The starting design is a 113-residue nanobody (VHH) lying across the strands and neighbouring loops of an O-methyltransferase domain-containing protein from Thermodesulfobacteriota. All structures and binding outcomes here are computer predictions, not measurements.

Target: MTFIDGDIKNTELPKESFDLVILSNICHHEDTSGNMNLFKRAYKILVSGGRVAVNDFLVNNEHTGPPLSLLFRVMMLAMNPKGGVYSFEEYKSWLTKAGFKEITVYNPIPETYGDTAIIMGKK

Starting binder: QVQLQESGGGLVQAGGSLRLSCAASGNISSEIPMGWYRQAPGKEREFVAAIFNDGWTLYADSVKGRFTISRDNAKNTVYLQMNSLKPEDTAVYYCASLGPEYWGQGTQVTVSS

A model of the two together, with the target as the first chain:
Amino acid sequence: MTFIDGDIKNTELPKESFDLVILSNICHHEDTSGNMNLFKRAYKILVSGGRVAVNDFLVNNEHTGPPLSLLFRVMMLAMNPKGGVYSFEEYKSWLTKAGFKEITVYNPIPETYGDTAIIMGKK
Amino acid sequence: QVQLQESGGGLVQAGGSLRLSCAASGNISSEIPMGWYRQAPGKEREFVAAIFNDGWTLYADSVKGRFTISRDNAKNTVYLQMNSLKPEDTAVYYCASLGPEYWGQGTQVTVSS
Repeated sequence: MTFIDGDIKNTELPKESFDLVILSNICHHEDTSGNMNLFKRAYKILVSGGRVAVNDFLVNNEHTGPPLSLLFRVMMLAMNPKGGVYSFEEYKSWLTKAGFKEITVYNPIPETYGDTAIIMGKK
Repeated sequence: QVQLQESGGGLVQAGGSLRLSCAASGNISSEIPMGWYRQAPGKEREFVAAIFNDGWTLYADSVKGRFTISRDNAKNTVYLQMNSLKPEDTAVYYCASLGPEYWGQGTQVTVSS
């Protein structure tokens, strides 16, 4: 069973009930504390062997690029002060602290304007 | 820039089989997870199956044991083998990537009794 982001923040969901949790375009609306809460909630509702997938913009670890992600970060800070654009290492740290293992990233299309990456973790 | 094109739909009698294909073109990694969704008239689009680059697969309960998702990375193509088809499987079937979500145009599957 797949879960899409809109309900996870505001709905009690049964623990250990989902095979896959997808957080698409939601993590950039949250700061560090908000993202930790999302990932801990995702971990709780996944079955053993289930996975979380994050679809969102990334910046490099130095927070110096790519340019489109930096522009998106500026737009997010203007519209939502809690928002941000984060690096793979930041996501990996948060997912690891939530209990996920085997954290990987897929960078699907480097030249596609406005594209996101997919970060995956296993329970 | 990325295009997904489904094929293989058609009219089939209950108990029959069809094999759907989803050819991906453009600059998309063969490692991105891919899936199938379907939408029957008057209903919301529902998940059918997904395949990940390490071979992990997921199925909706309604199709487990009857449908098999697979992929051929050399052809950048994902397949859905649909066996023991039922009238309830009648829908437009869509191929999709996991986000950013790219969607195909859909292929009609009609299962007659």

Numbering is sequential along each chain, not an antibody scheme. In CDR2, F52, W56 and L58 cover target D19, L20, R51 and M120, while N53 hydrogen-bonds to target Y106 and D54 forms a salt bridge with target R51. CDR1 rests on target Y106 and P108, and CDR3 reaches target I22 and I109.

## Variant 1

Against the starting design, I28L, G99W and P100I are predicted to make a better binder. Where glycine made little contact, W99 covers target I22, A53, Y106, I118 and M120. The pose shifts, I100 settles on target P108 and I109, and L28 finds no steady partner. Burying hydrophobic surface probably helps, and all three swaps carry forward.

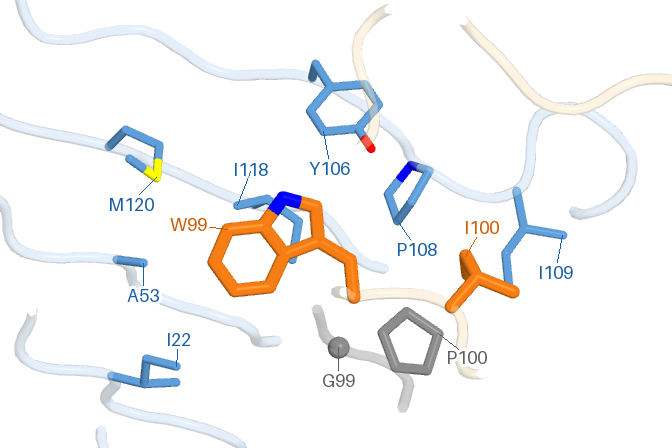
G99W and P100I near target I22, Y106, P108 and I118, with old side chains gray, new ones orange and target residues blue. In every panel, a dashed line is a polar contact in that particular model; some don't hold up in repeat predictions, and the text doesn't count them.

## Variant 2

After D54G, Y59F and I100S, the binder is expected to lose much affinity relative to variant 1. No reliable pose emerges. Glycine cannot keep the salt bridge to target R51, and serine offers target P108 and I109 little hydrophobic surface; either could matter. Binder Y59 only grazed target T2.

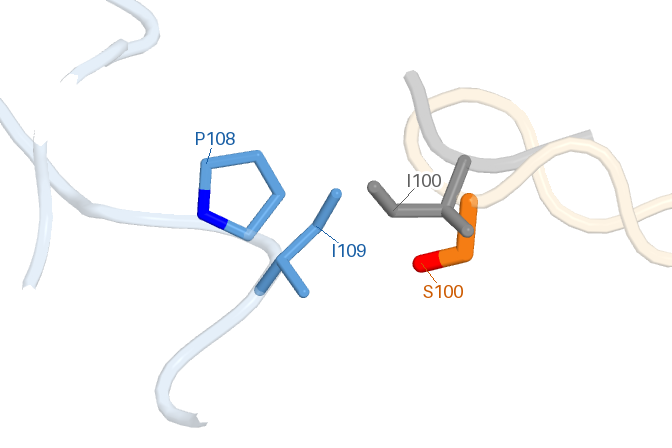
I100S overlaid on the earlier pose, beside target P108 and I109.

## Variant 3

Predicted binding after I32M and D54E is about the same, so variant 1 stays. The pose shifts, and M32 trades isoleucine's contact with target Y106 for a light touch on P108 and I109. Binder E54 still pairs with target R51, suggesting that the bridge tolerates a longer acid.

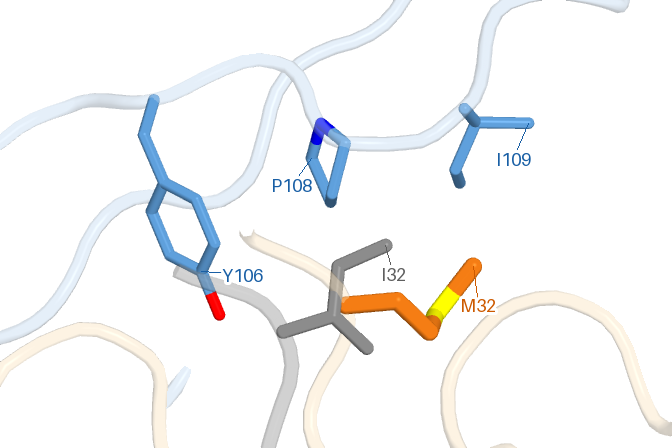
I32M near target Y106, P108 and I109.

## Variant 4

With F52L and L58S, computed binding strength shrinks sharply, and the binder cannot be placed with confidence. F52 lay against target M120, and L58 against target T2, D19 and L20. Smaller side chains plausibly leave this area poorly covered.

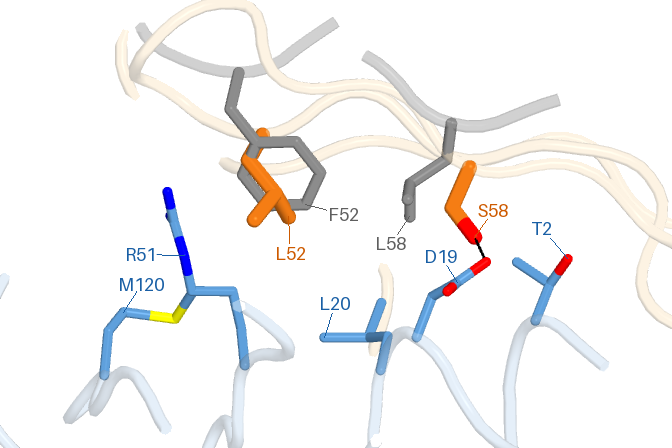
F52L and L58S near target D19, L20 and M120.

## Variant 5

Against variant 1, N27Q, W99G and I100L are predicted to improve the binder. The tryptophan's broad contacts go, but in a shifted pose the G99 backbone hydrogen-bonds to target S24. Position 100 moves from target P108 and I109 to I4, I22 and S24, and binder L98 now covers target A53, I118 and M120. The two leucines appear to take over the tryptophan's hydrophobic job.

Q27 only skims the target's loop around P108, while binder L28 rests on that proline and binder S29 makes a backbone-to-backbone hydrogen bond with it. This becomes the best design so far.

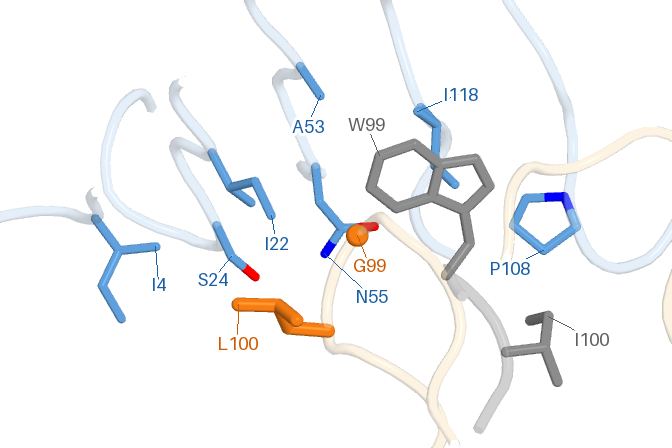
W99G and I100L near target I4, I22, S24 and I118.

## Variant 6

After F52P, L98F and E101A, predicted affinity falls far below variant 5, with no dependable pose. Alanine cannot make E101's hydrogen bonds to target N25 and N55. Proline may distort CDR2 where F52 met target L20, R51 and M120, and phenylalanine may fit L98's site poorly.

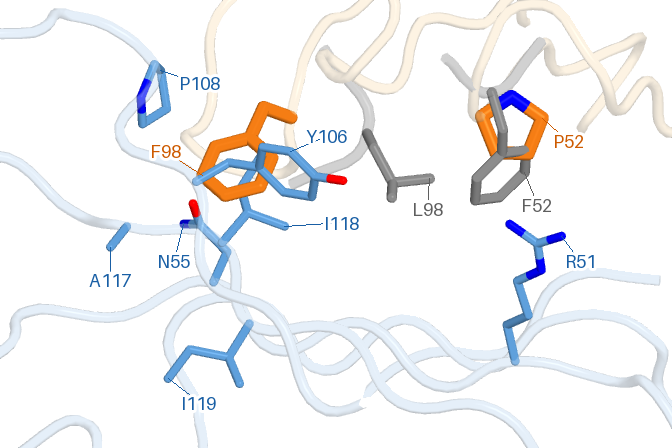
L98F and F52P overlaid on the earlier pose, near target R51, Y106 and I118.

## Variant 7

Modelled binding after L58M and G99S is far weaker. M58 keeps target L20 but exchanges D19 for T2. S99 meets target N55 and I118 instead of bonding to S24, while binder L98 loses target A53 and binder L100 loses target I22 and S24. The added side chain may unseat both leucines.

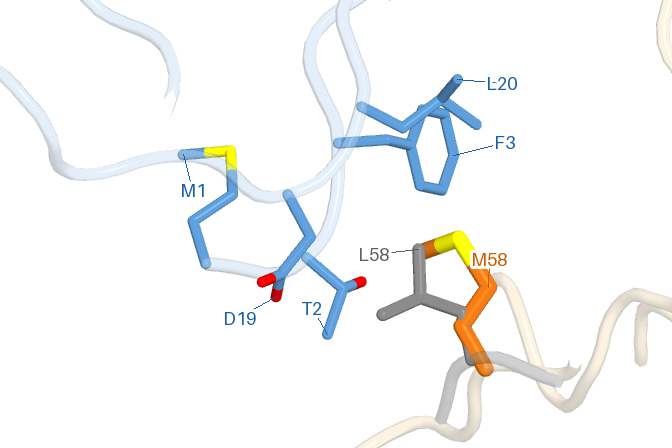
L58M near target T2, D19 and L20.

## Variant 8

For the E31L and I32V variant, predicted binding strength drops. Position 31 still grazes target Y106, and position 32 still rests on target P108. Binder Y102 loses that proline, but the contacts otherwise explain little.

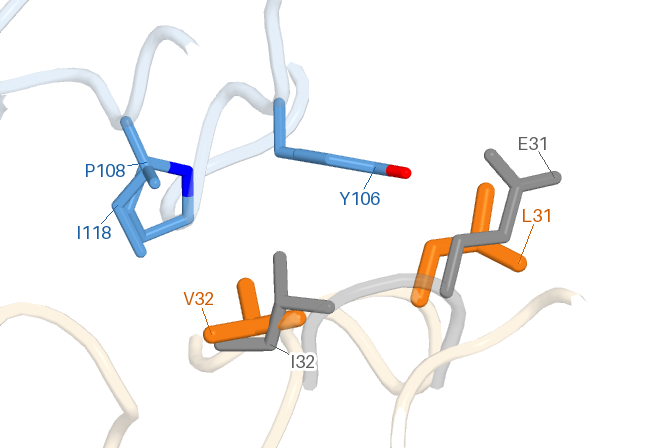
E31L and I32V near target Y106, P108 and I118.

## Variant 9

Against the best design so far, I32S, L58H and E101G are predicted to leave a far poorer binder. Its placement is uncertain. Polar groups replace the hydrophobic ones that met target P108 and L20, and glycine removes the carboxylate bonded to target N25 and N55. Any of these could contribute.

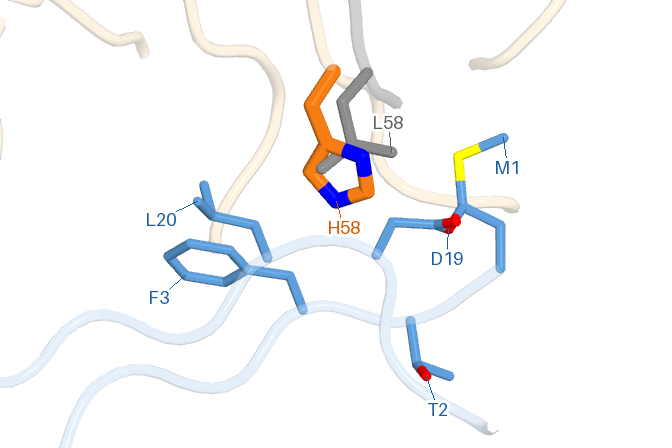
L58H near target T2, D19 and L20.

## Variant 10

After L28I and L98P, a large loss of affinity is expected. I28 lets go of target P108, and P98 just brushes target I22, where leucine covered A53, I118 and M120. Binder L100 also slips off target I22 and S24, suggesting that proline reshapes CDR3.

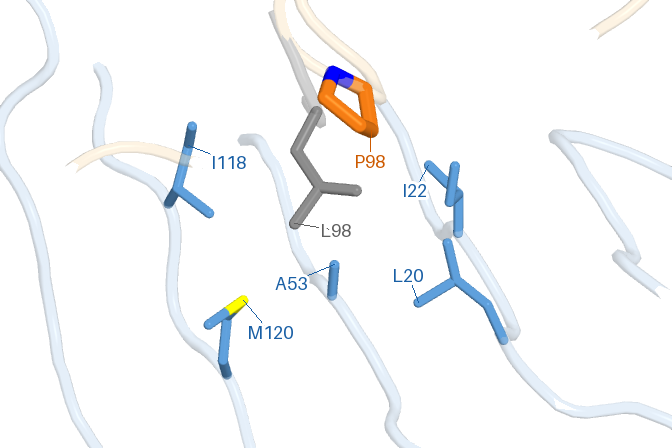
L98P near target I22, A53, I118 and M120.

## Variant 11

Computed binding after I32H, N53I and Y102E is much weaker, and no convincing pose appears. Isoleucine cannot reproduce N53's hydrogen bond to target Y106. Histidine and glutamate probably suit the nonpolar target P108 and I109 less well than the residues they replace.

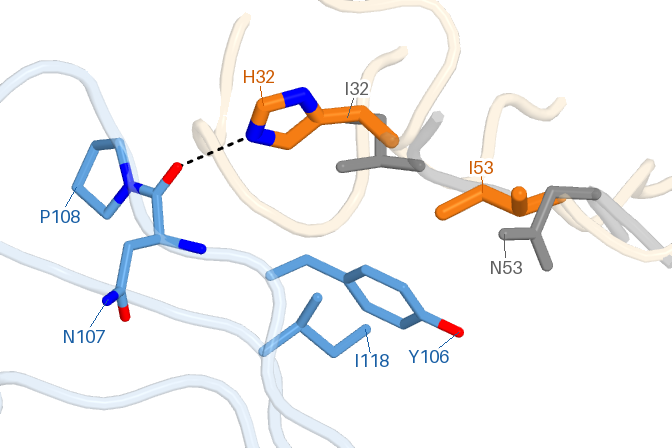
I32H and N53I near target Y106 and P108.

## Variant 12

With F52Y, L58Q and Y102W, predicted binding strength falls steeply, leaving the pose unresolved. F52 and L58 both met target L20, which may disfavor added polarity from both together. Tryptophan may also be too bulky for Y102's place on target P108 and I109.

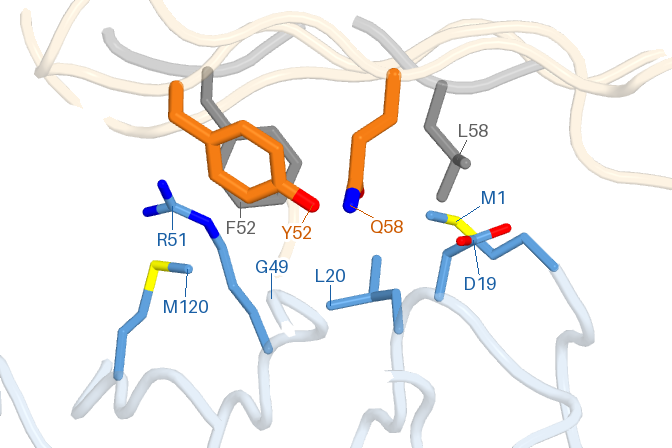
F52Y and L58Q near target L20, R51 and M120.

## Variant 13

Against variant 5, E31K, F52Y and L58D are predicted to give a much poorer binder. It docks elsewhere: K31 meets target H63, Y52 lies on target T32, M36 and W94, and D58 pairs with target K97. In the old pose, D58 would face target D19, and that repulsion may help displace it.

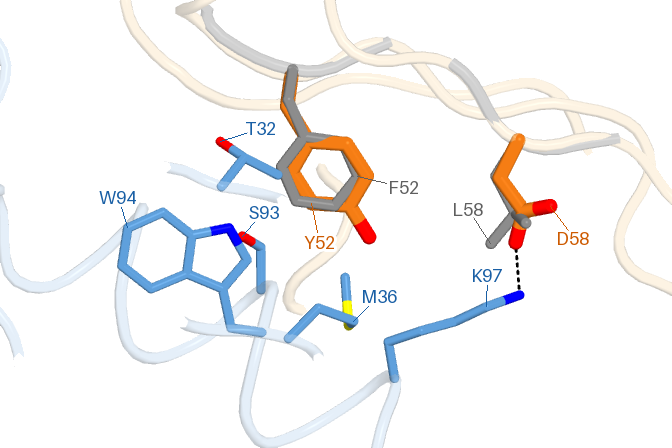
F52Y and L58D near target T32, M36, W94 and K97, with the old binder overlaid on the new pose.

## Variant 14

After L28Y, L98I and L100S, the binder shows a predicted loss of affinity. Y28 has only slight contact with target P108, and I98 sits loosely where leucine fitted snugly. S100 leaves target I4, I22 and S24 for I118, and hydrogen bonds from binder G99 and E101 move or break. Shape seems to matter at binder position 98, beyond hydrophobicity.

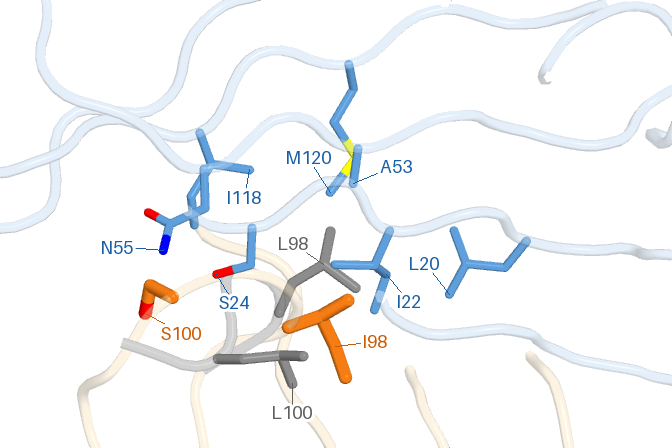
L98I and L100S near target I22, S24, A53 and I118.

## Variant 15

Binding after P33V, L98F and G99V is predicted to be weaker. V99 keeps the bond to target S24 and adds contacts with I22, A53, N55 and I118. But F98 gives up leucine's close fit, V33 stays peripheral, and the shifted CDR1 loses its hold on target P108. Those losses apparently outweigh the gains.

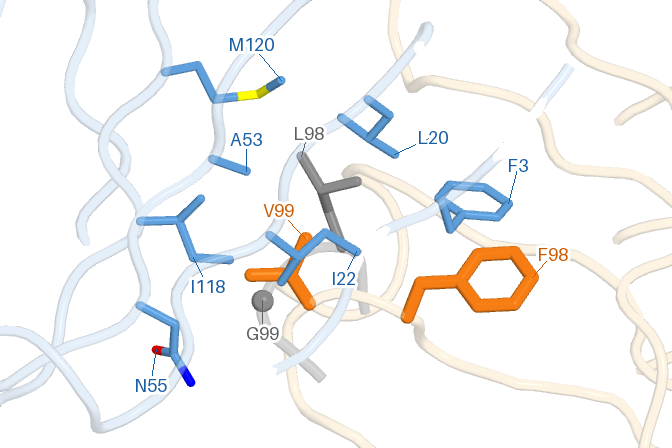
G99V and L98F near target F3, I22, A53 and I118.

## Variant 16

For L28F, P33E and L100V, modelled binding strength shrinks greatly. F28 merely skims target P108, and neither E33 nor V100 makes lasting contact. Valine is probably too short to reach target I22 as leucine did, and a charge may be unwelcome near target M120.

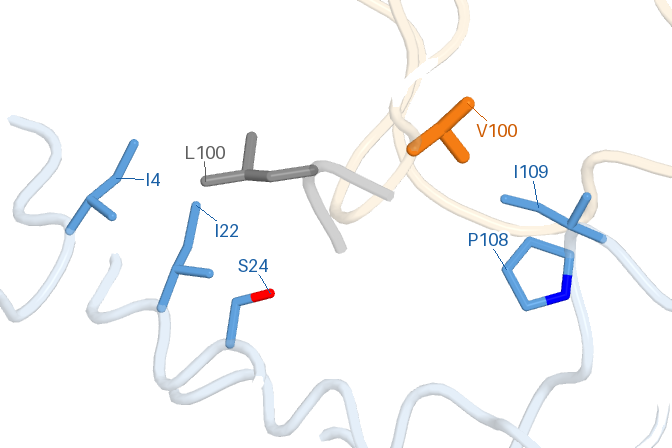
L100V near target I4, I22 and S24.

## Variant 17

Against variant 5, F52Q and N53D are predicted to make a better binder. Q52 keeps phenylalanine's contact with target M120, gives up L20, and adds hydrogen bonds to target R51 and Y106. D53 retains the bond to that tyrosine and also leans on it, as binder I32 and P33 now do. These gains plausibly outweigh a lost salt bridge between binder D54 and target K122. Both swaps are kept.

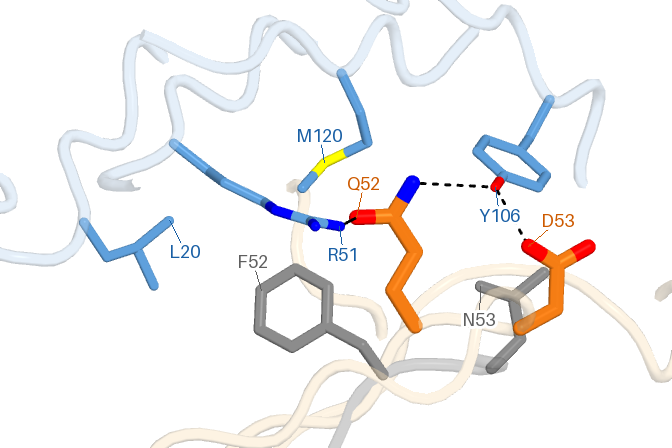
F52Q and N53D near target L20, R51, Y106 and M120.

## What the target wants

The best design overall is variant 17, predicted to bind far better than the start. It carries N27Q, I28L, F52Q, N53D and P100L.

Final binder: QVQLQESGGGLVQAGGSLRLSCAASGQLSSEIPMGWYRQAPGKEREFVAAIQDDGWTLYADSVKGRFTISRDNAKNTVYLQMNSLKPEDTAVYYCASLGLEYWGQGTQVTVSS

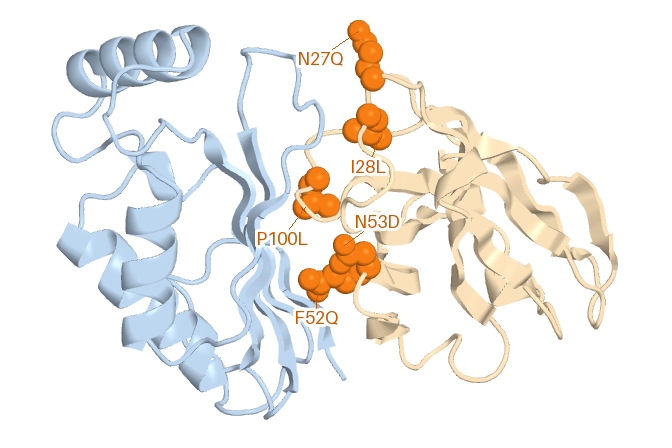
The final complex, with the target pale blue, the binder pale orange and side chains that differ from the start as orange spheres.

Since swaps always came in groups, preferences at single positions are inferences. The predictions favor leucines at binder 98 and 100 over the target's hydrophobic strands around I22, A53 and M120. Between them, G99 bonds to target S24, and alongside, E101 bonds to target N25 and N55.

In CDR2, they favor hydrogen-bonding Q52 and D53 at target Y106, an acid at 54 for target R51, and W56 and L58 over target L20. Binder L28, I32 and Y102 supply nonpolar surface around target P108, supported by the binder's S29 backbone bond.

The predictions argue against replacing binder L58 or L98, even conservatively, shortening residue 100, or adding a side chain between the CDR3 leucines. They also disfavor removing the acids at binder 54 and 101, or putting strongly polar side chains at 32 and 102.